The starting design is a 119-residue nanobody that sits across a helix and neighboring strands of its target, a bacterial HicB-like antitoxin domain-containing protein.

Target sequence: MKKAYPVILSQGEKFIVAYVPDFEINTQGTDIADAIEMARDAIGVVGIDMEDDGESLPEPTAVSAVKVGSAADIVTLVDVDFGEYRRKNDMRAVKKNCTIPSWLNFEAEKAGVNFSAILTAALKNELKIQSR

Starting nanobody: EVKLVESGGGLVQPGGSLRLSCAASGFKVGRYQMGWYRQTPGKQRDLVADIPYGGSTNYGDSVKGRFTISRDNTKNTVYLQMNSLKPEDTAVYYCARSVVKYGERYHYWGQGTQVTVSS

Modelled complex:
């Protein structure tokens, strides 16, 4: 499910400050693009946490109803895919059934390798993913 | 209702340690900027430490390296570990939830807990 929320960006001393009125949260970025990305992350993570607690997500405030602190503030819409944030935060292991050549299985078992760790590393490499 | 209750204050000798706790209700501490402030009589409340959403913890210069702010989302509690305490750390310590909106900083304050550092 995707929703778009207004975000107010204002210039701080060293950072761009982002305020998300519907969630009443602040974050910040080194520039406008970073502040938008930080706001998207905050909405996504907080939003899935709210849903997991049985709370409904707030309905987005219309941009026309958003107040700003100064004329220099920027109001932007930030879309968030909450399904994507759930998948990104799902660290559960899953089982995959697979077949490998018998000779290779024999050698791997003899060497005491960790099949799951090797498969995980190989998949990350194939997909060009770096874990955090 | 947003409510913050501090505990863990008391009398301690210089060089000692204390751990302050802030039990929150009516909201989840992991969703908001949380912080510790302190106040001596006749002065404004000074920032001691905060944990912003998604950001690094911040500390006042006089406590950096000695104090550590943390939170436990499962207990809905924010902590301040205070080590190497000095007499100048004597103050009432307040837990706060903070937000900056429309150019202004707003706080939801606890009632405070007294910390006294003296021999």
């Amino acid at each position: 499910m995707k929703k778009a929320y207004p975000v107010i960006l204002s210039q701080g001393e060293k950072f761009i400050v982002a305020y998300v009125p519907d969630f009443e949260i602040n974050t910040q970025g080194t520039d406008i693009a970073d502040a938008i990305e930080m706001a998207r992350d905050a909405i996504g993570v907080v939003g899935i946490d709210m849903e997991d607690d049985g709370e409904s997500l707030p309905e987005p405030t219309a941009v026309s109803a958003v107040k700003v602190g100064s004329a220099a503030d920027i109001v932007t819409l930030v879309d968030v895919d909450f399904g994507e944030y759930r998948r990104k935060n799902d660290m559960r292991a899953v089982k995959k059934n697979c077949t490998i050549p018998s000779w290779l299985n024999f050698e791997a078992e003899k060497a005491g390798v960790n099949f799951s760790a090797i498969l995980t590393a190989a998949l990350k490499n194939e997909l060009k993913i770096q874990s955090r | 209702e947003v409510k913050l209750v501090e505990s863990g204050g008391g009398l301690v000798q210089p060089g000692g340690s204390l751990r302050l706790s802030c039990a929150a209700s009516g909201f989840k501490v992991g969703r908001y900027q949380m912080g510790w402030y302190r106040q001596t009589p006749g002065k404004q409340r000074d920032l001691v430490a905060d944990i912003p959403y998604g950001g690094s913890t911040n500390y006042g210069d006089s406590v950096k390296g000695r104090f550590t702010i943390s939170r436990d989302n499962t207990k809905n509690t924010v902590y301040l570990q205070m080590n190497s305490l000095k007499p100048e750390d004597t103050a009432v310590y307040y837990c706060a939830r903070s937000v900056v909106k429309y150019g202004e900083r707003y706080h939801y304050w606890g009632q405070g807990t007294q910390v006294t550092v003296s021999s």

Numbering is sequential along each chain, not by an antibody scheme. In CDR1, Lys28 and Arg31 meet an acidic patch around target Asp53. CDR2 rests Tyr53 against the helix, while CDR3 runs past target Asn26 and Tyr19 to the loop at Lys67. All structures and binding changes here are computed predictions, not measurements.

The first trial combines R31N and R97T. Arg31 lies against target Val46 and Met50 and forms salt bridges with Asp49, Asp53 and Glu55; Arg97 grazes target Glu24. The variant's predicted affinity is far lower than the start's, and it has no reliable pose. Losing the salt bridges is a plausible cause, though either substitution could be responsible.

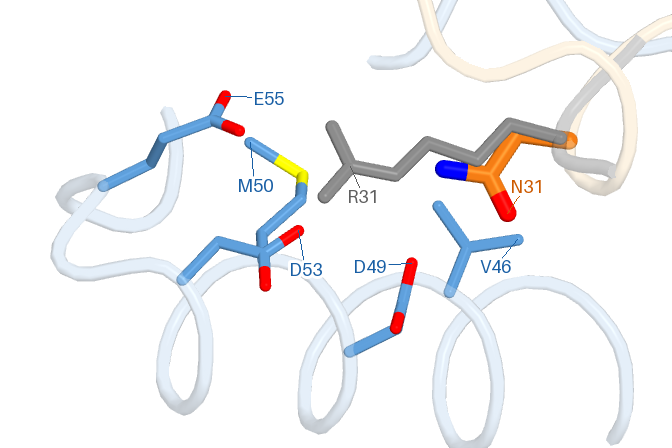
R31N overlaid on the earlier pose, with the old side chain gray, the new one orange, and target residues including Asp49, Asp53 and Glu55 blue. In every panel, a dashed line is a polar contact in that particular model; the text goes by what most predictions agree on, which may be fewer bonds.

Next come K28D and Y53W. Lys28 pairs with target Asp53, and Tyr53 hydrogen-bonds to target Asp41 and touches Ala42. This variant is predicted to bind less strongly than the start. Its placement is uncertain, but an aspartate facing the acidic patch would probably be repelled.

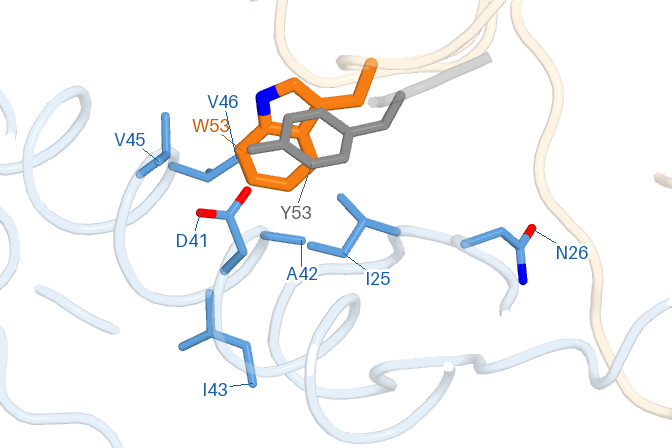
Y53W overlaid on the earlier pose, near target Asp41 and Ala42.

R97Y and Y102F alter the arginine near target Glu24 and the tyrosine against target Lys67 and Val68. What they produce is much weaker predicted binding. Without a dependable pose, the contacts cannot say whether the lost charge, the lost hydroxyl or something else matters.

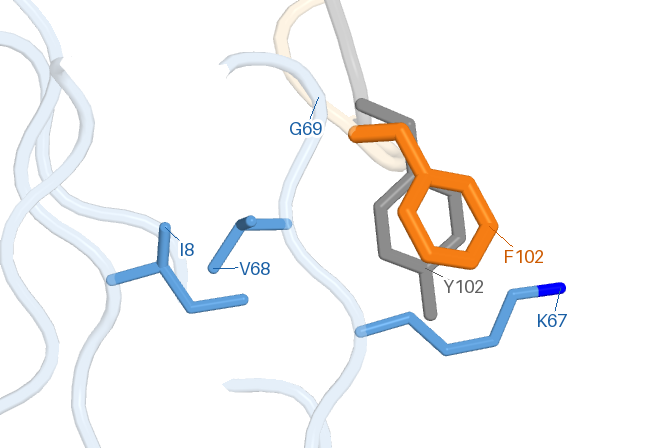
Y102F overlaid on the earlier pose, beside target Lys67 and Val68.

K28W and Y102E replace the lysine paired with target Asp53 and that same tyrosine. When they are modeled, the complex is greatly destabilized, and no clear arrangement emerges. Giving up both a salt bridge and aromatic packing may loosen two loops at once.

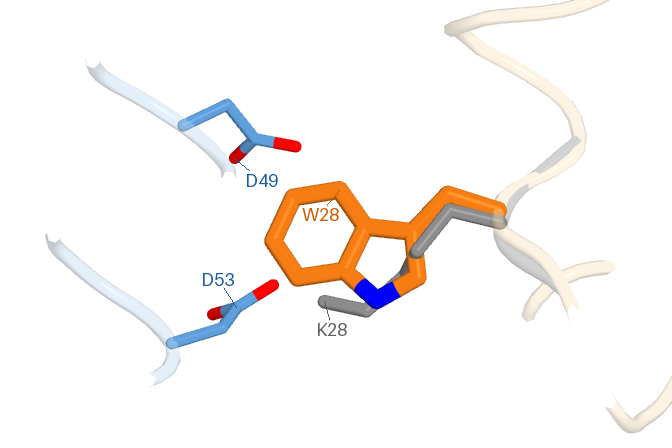
K28W overlaid on the earlier pose, facing target Asp49 and Asp53.

P52W and Y53I fall in CDR2, where Pro52 makes no steady contact and Tyr53 meets target Asp41 and Ala42. Predicted affinity is higher, and this becomes the running best. Trp52 covers target Asn26, Thr27 and Gln28, and Ile53 nestles against target Ile25, Ala42 and Val46, although nanobody Tyr32 leaves Ile25. A broad indole lying on the strand probably helps, but the two substitutions are not separated here.

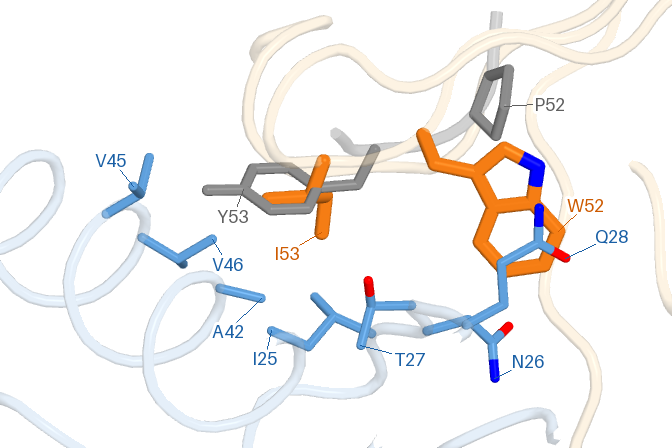
P52W and Y53I beside target Asn26, Thr27, Gln28 and Ala42.

On that background, K28A and R31Y replace two residues that both form salt bridges with target Asp49 and Asp53. The variant is expected to bind far less strongly than the running best, and cannot be placed with confidence. Removing both positive charges together may leave the acidic patch without a partner.

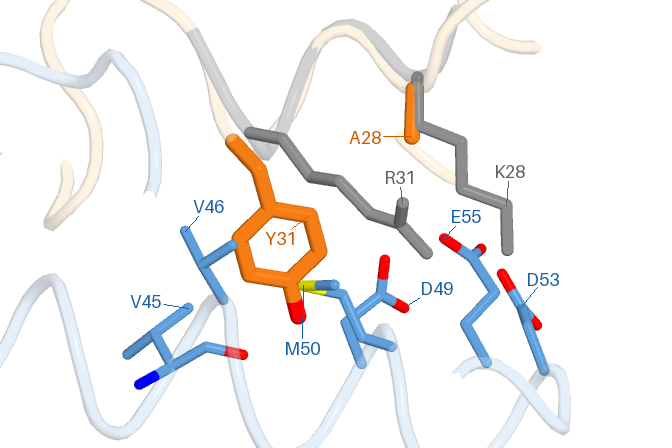
K28A and R31Y overlaid on the earlier pose, near target Val46, Asp49 and Asp53.

The next trial pairs Q33V with I53Y. Gln33 only brushes target Asn26, while Ile53 touches target Ile25, Ala42 and Val46. The result is tighter predicted binding, and both are carried forward. Val33 rests on target Asn26, and the restored Tyr53 spans target Thr27, Met38, Asp41 and Ala42, hydrogen-bonding to Asp41. Nanobody Ser56 also gains a hydrogen bond to target Gln28. Tyrosine may suit this mixed surface by offering both a ring and a polar tip, though Val33 could contribute too.

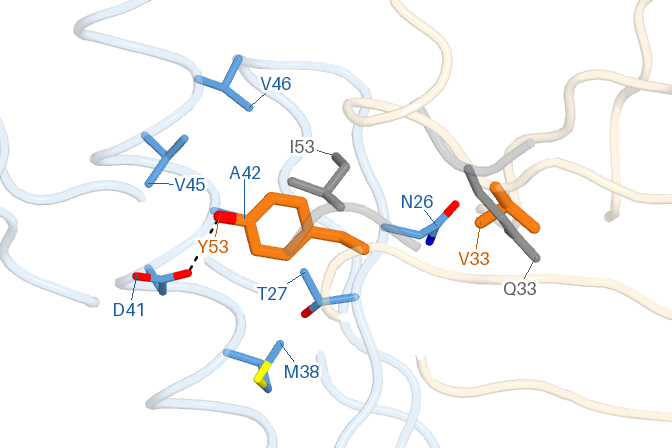
Q33V and I53Y with target Asn26, Met38, Asp41 and Ala42.

S56T and K101Y change that serine and the lysine lying on target Tyr19. The modeled complex is strongly destabilized. Thr56 loses the hydrogen bond to target Gln28, whereas Tyr101 keeps target Tyr19 and adds Ile8 and a hydrogen bond to the Lys67 backbone. Nanobody Tyr102, however, loses its own contact with Ile8, so the adjacent rings may compete.

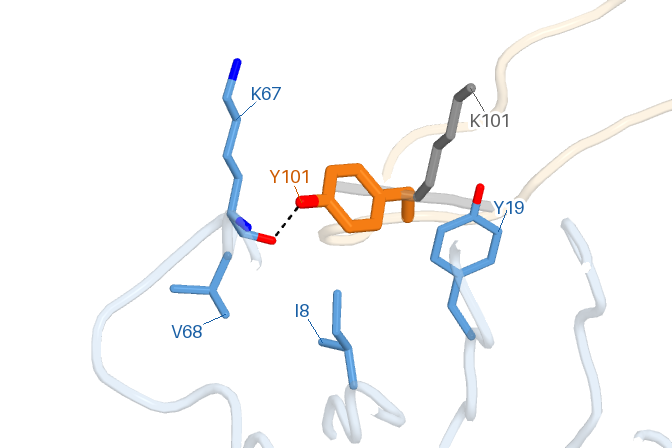
K101Y among target Ile8, Tyr19 and Lys67.

G54F and Y102N replace a glycine just reaching target Met38 and the tyrosine now set against target Ile8, Tyr19, Lys67 and Val68. Computed affinity is far lower than the running best's. Phe54 takes over target Met38 and Asp41 from nanobody Tyr53, and Asn102 holds only target Gly69. The new contacts seem a poor exchange for those of two well-seated tyrosines.

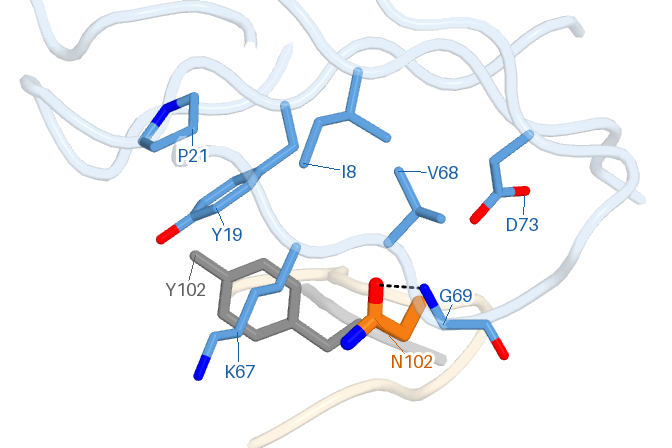
Y102N near target Ile8, Tyr19, Lys67 and Gly69.

With N58I and Y102G, the same tyrosine changes alongside an asparagine that skims target Phe15 and Gln28. The variant is predicted to bind much less strongly. Ile58 hardly reaches target Gln28, and Gly102 only grazes target Gly69. The missing ring is the likelier cause, and glycine may also slacken CDR3.

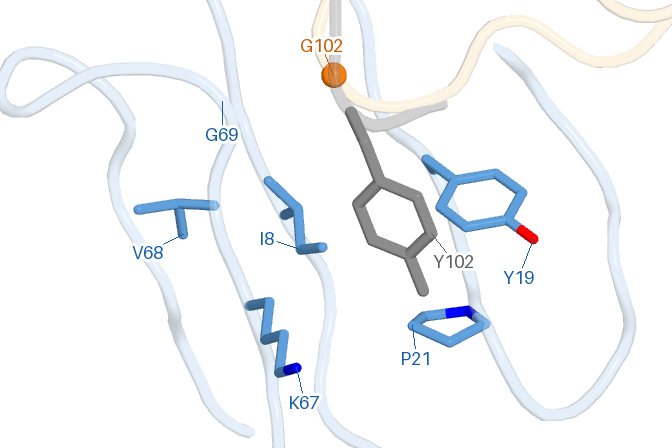
Y102G near target Ile8, Tyr19 and Gly69.

K28R and W52L involve the lysine bridging target Asp49 and Asp53 and the tryptophan covering target Val17 and Asn26 through Gln28. What follows is far weaker predicted binding. Arg28 keeps only target Asp53, Leu52 keeps only target Thr27, and nanobody Tyr53 loses its hydrogen bond. Leucine is probably too small to replace the indole.

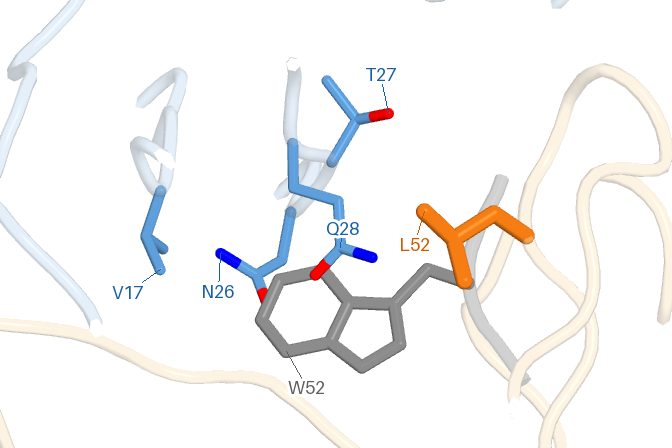
W52L over target Val17, Asn26, Thr27 and Gln28.

W52L is then paired with V100W, at a valine that touches target Val17 and makes a backbone hydrogen bond to Asn26. When these are modeled, the complex is greatly destabilized. Trp100 merely preserves the valine's contacts, while Leu52 gives up target Val17 and Asn26, and nanobody Ser56 loses its hydrogen bond. Reduced coverage of the strands is again the suspect.

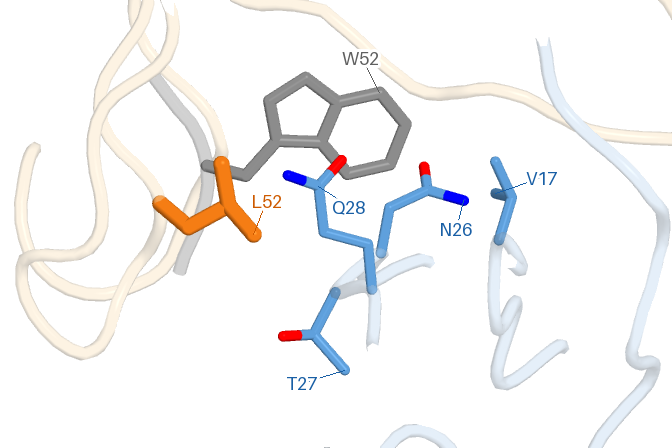
W52L beside target Val17 and Asn26 through Gln28.

R31Y and V100Y change that valine and the arginine that touches target Val46 and pairs with Asp49 and Asp53. Predicted affinity is higher, making this the running best. Tyr31 lies along target Val45, Val46 and Asp49, hydrogen-bonding to the last. Tyr100 retains the backbone bond and adds packing against target Asn26, and nanobody Tyr32 regains target Ile25. Unlike in the earlier R31Y variant, Lys28 remains to pair with target Asp49, which may make the ring affordable, although the backgrounds differ elsewhere too.

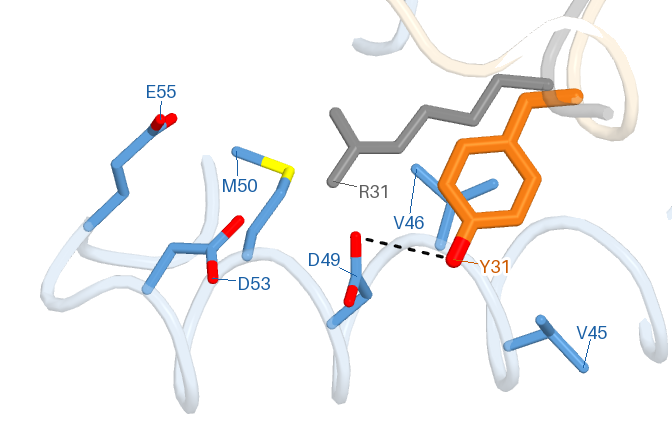
R31Y alongside target Val45, Val46 and Asp49.

K28R and K101A replace the lysines on target Asp49 and Tyr19, respectively. The variant is expected to bind far less strongly than the running best. Arg28 bridges both target Asp49 and Asp53, and Ala101 still touches target Tyr19, so the local contacts explain little. The pose does shift, and nanobody Tyr53 loses target Val45.

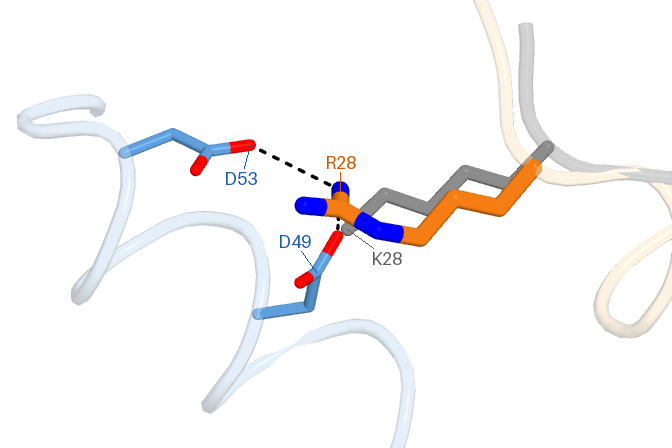
K28R facing target Asp49 and Asp53.

Y53A and Y100S exchange the tyrosines centered on target Asp41 and Asn26. They produce much weaker computed binding. The nanobody shifts, Ala53 scarcely reaches the target, and Ser100 keeps only the backbone bond. Small side chains apparently cannot supply the packing that held the pose.

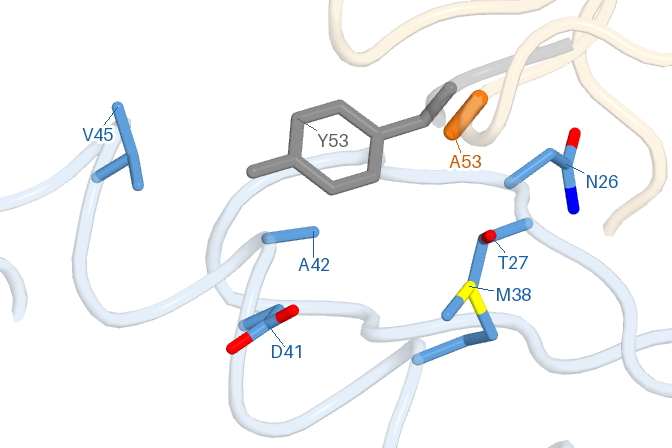
Y53A near target Met38, Asp41, Ala42 and Val45.

W52T and Y100G change two residues that both lie against target Asn26. Once they are modeled, the complex is severely destabilized and has no trustworthy pose. Stripping both rings from this strand probably removes too much buried surface.

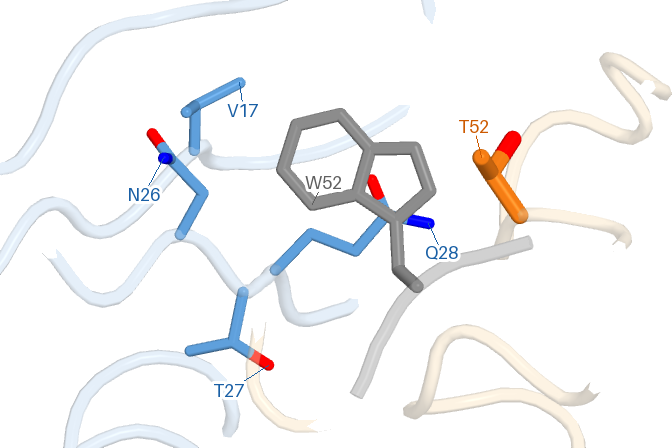
W52T with target Val17, Asn26, Thr27 and Gln28.

W52F and Y102E alter the tryptophan on the strands and the tyrosine touching target Ile8, Tyr19 and Lys67. Predicted affinity is lower than the running best's. Phe52 holds target Asn26 through Gln28 but misses Val17, and Glu102 retains only target Lys67. Keeping a ring at position 52 may limit the loss.

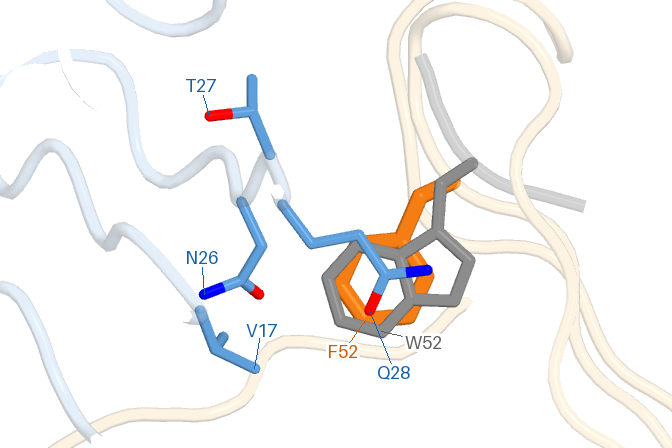
W52F over target Val17 and Asn26 through Gln28.

Y32F and G103S affect the tyrosine on target Ile25 and a glycine at the edge of target Gly69. The variant is predicted to bind far less strongly, with no settled pose. Such modest contacts do not explain this; the hydroxyl or the glycine's flexibility may support loop shape.

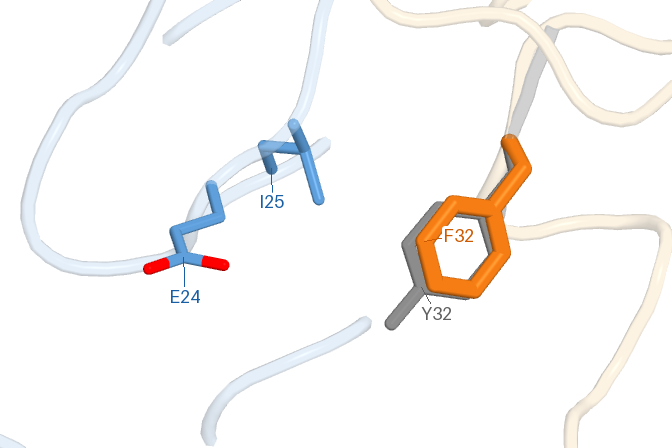
Y32F overlaid on the earlier pose, beside target Glu24 and Ile25.

The best design overall carries R31Y, Q33V, P52W and V100Y, with position 53 back at tyrosine. It is predicted to bind far better than the start, through a confidently modeled interface.

Its sequence: EVKLVESGGGLVQPGGSLRLSCAASGFKVGYYVMGWYRQTPGKQRDLVADIWYGGSTNYGDSVKGRFTISRDNTKNTVYLQMNSLKPEDTAVYYCARSVYKYGERYHYWGQGTQVTVSS

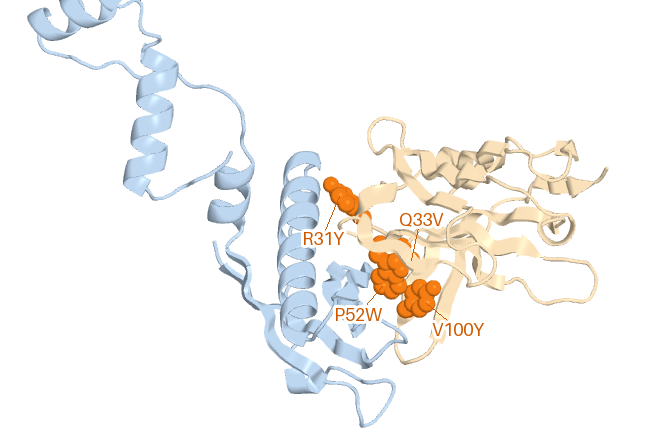
The whole final complex, with the target pale blue, the nanobody pale orange and side chains that differ from the start as orange spheres.

Against this target, the predictions favor aromatic side chains in all three loops, though every trial changed two residues, so individual preferences are inferred. The target's strands suit a broad tryptophan at nanobody position 52 and a tyrosine at 100, whose backbone bonds to target Asn26. The helix suits tyrosines at 31 and 53, which cover nonpolar surface while hydrogen-bonding to target Asp49 and Asp41. Nanobody Tyr102 covers target Ile8, Tyr19 and Lys67, Lys28 answers the acidic patch, and Ser56 bonds to target Gln28.

The predictions disfavor removing both positive charges at 28 and 31, shrinking the interface rings, or adding competing rings at 54 and 101. Even conservative changes such as K28R, Y32F and Y102F appear only in variants predicted to bind much more weakly.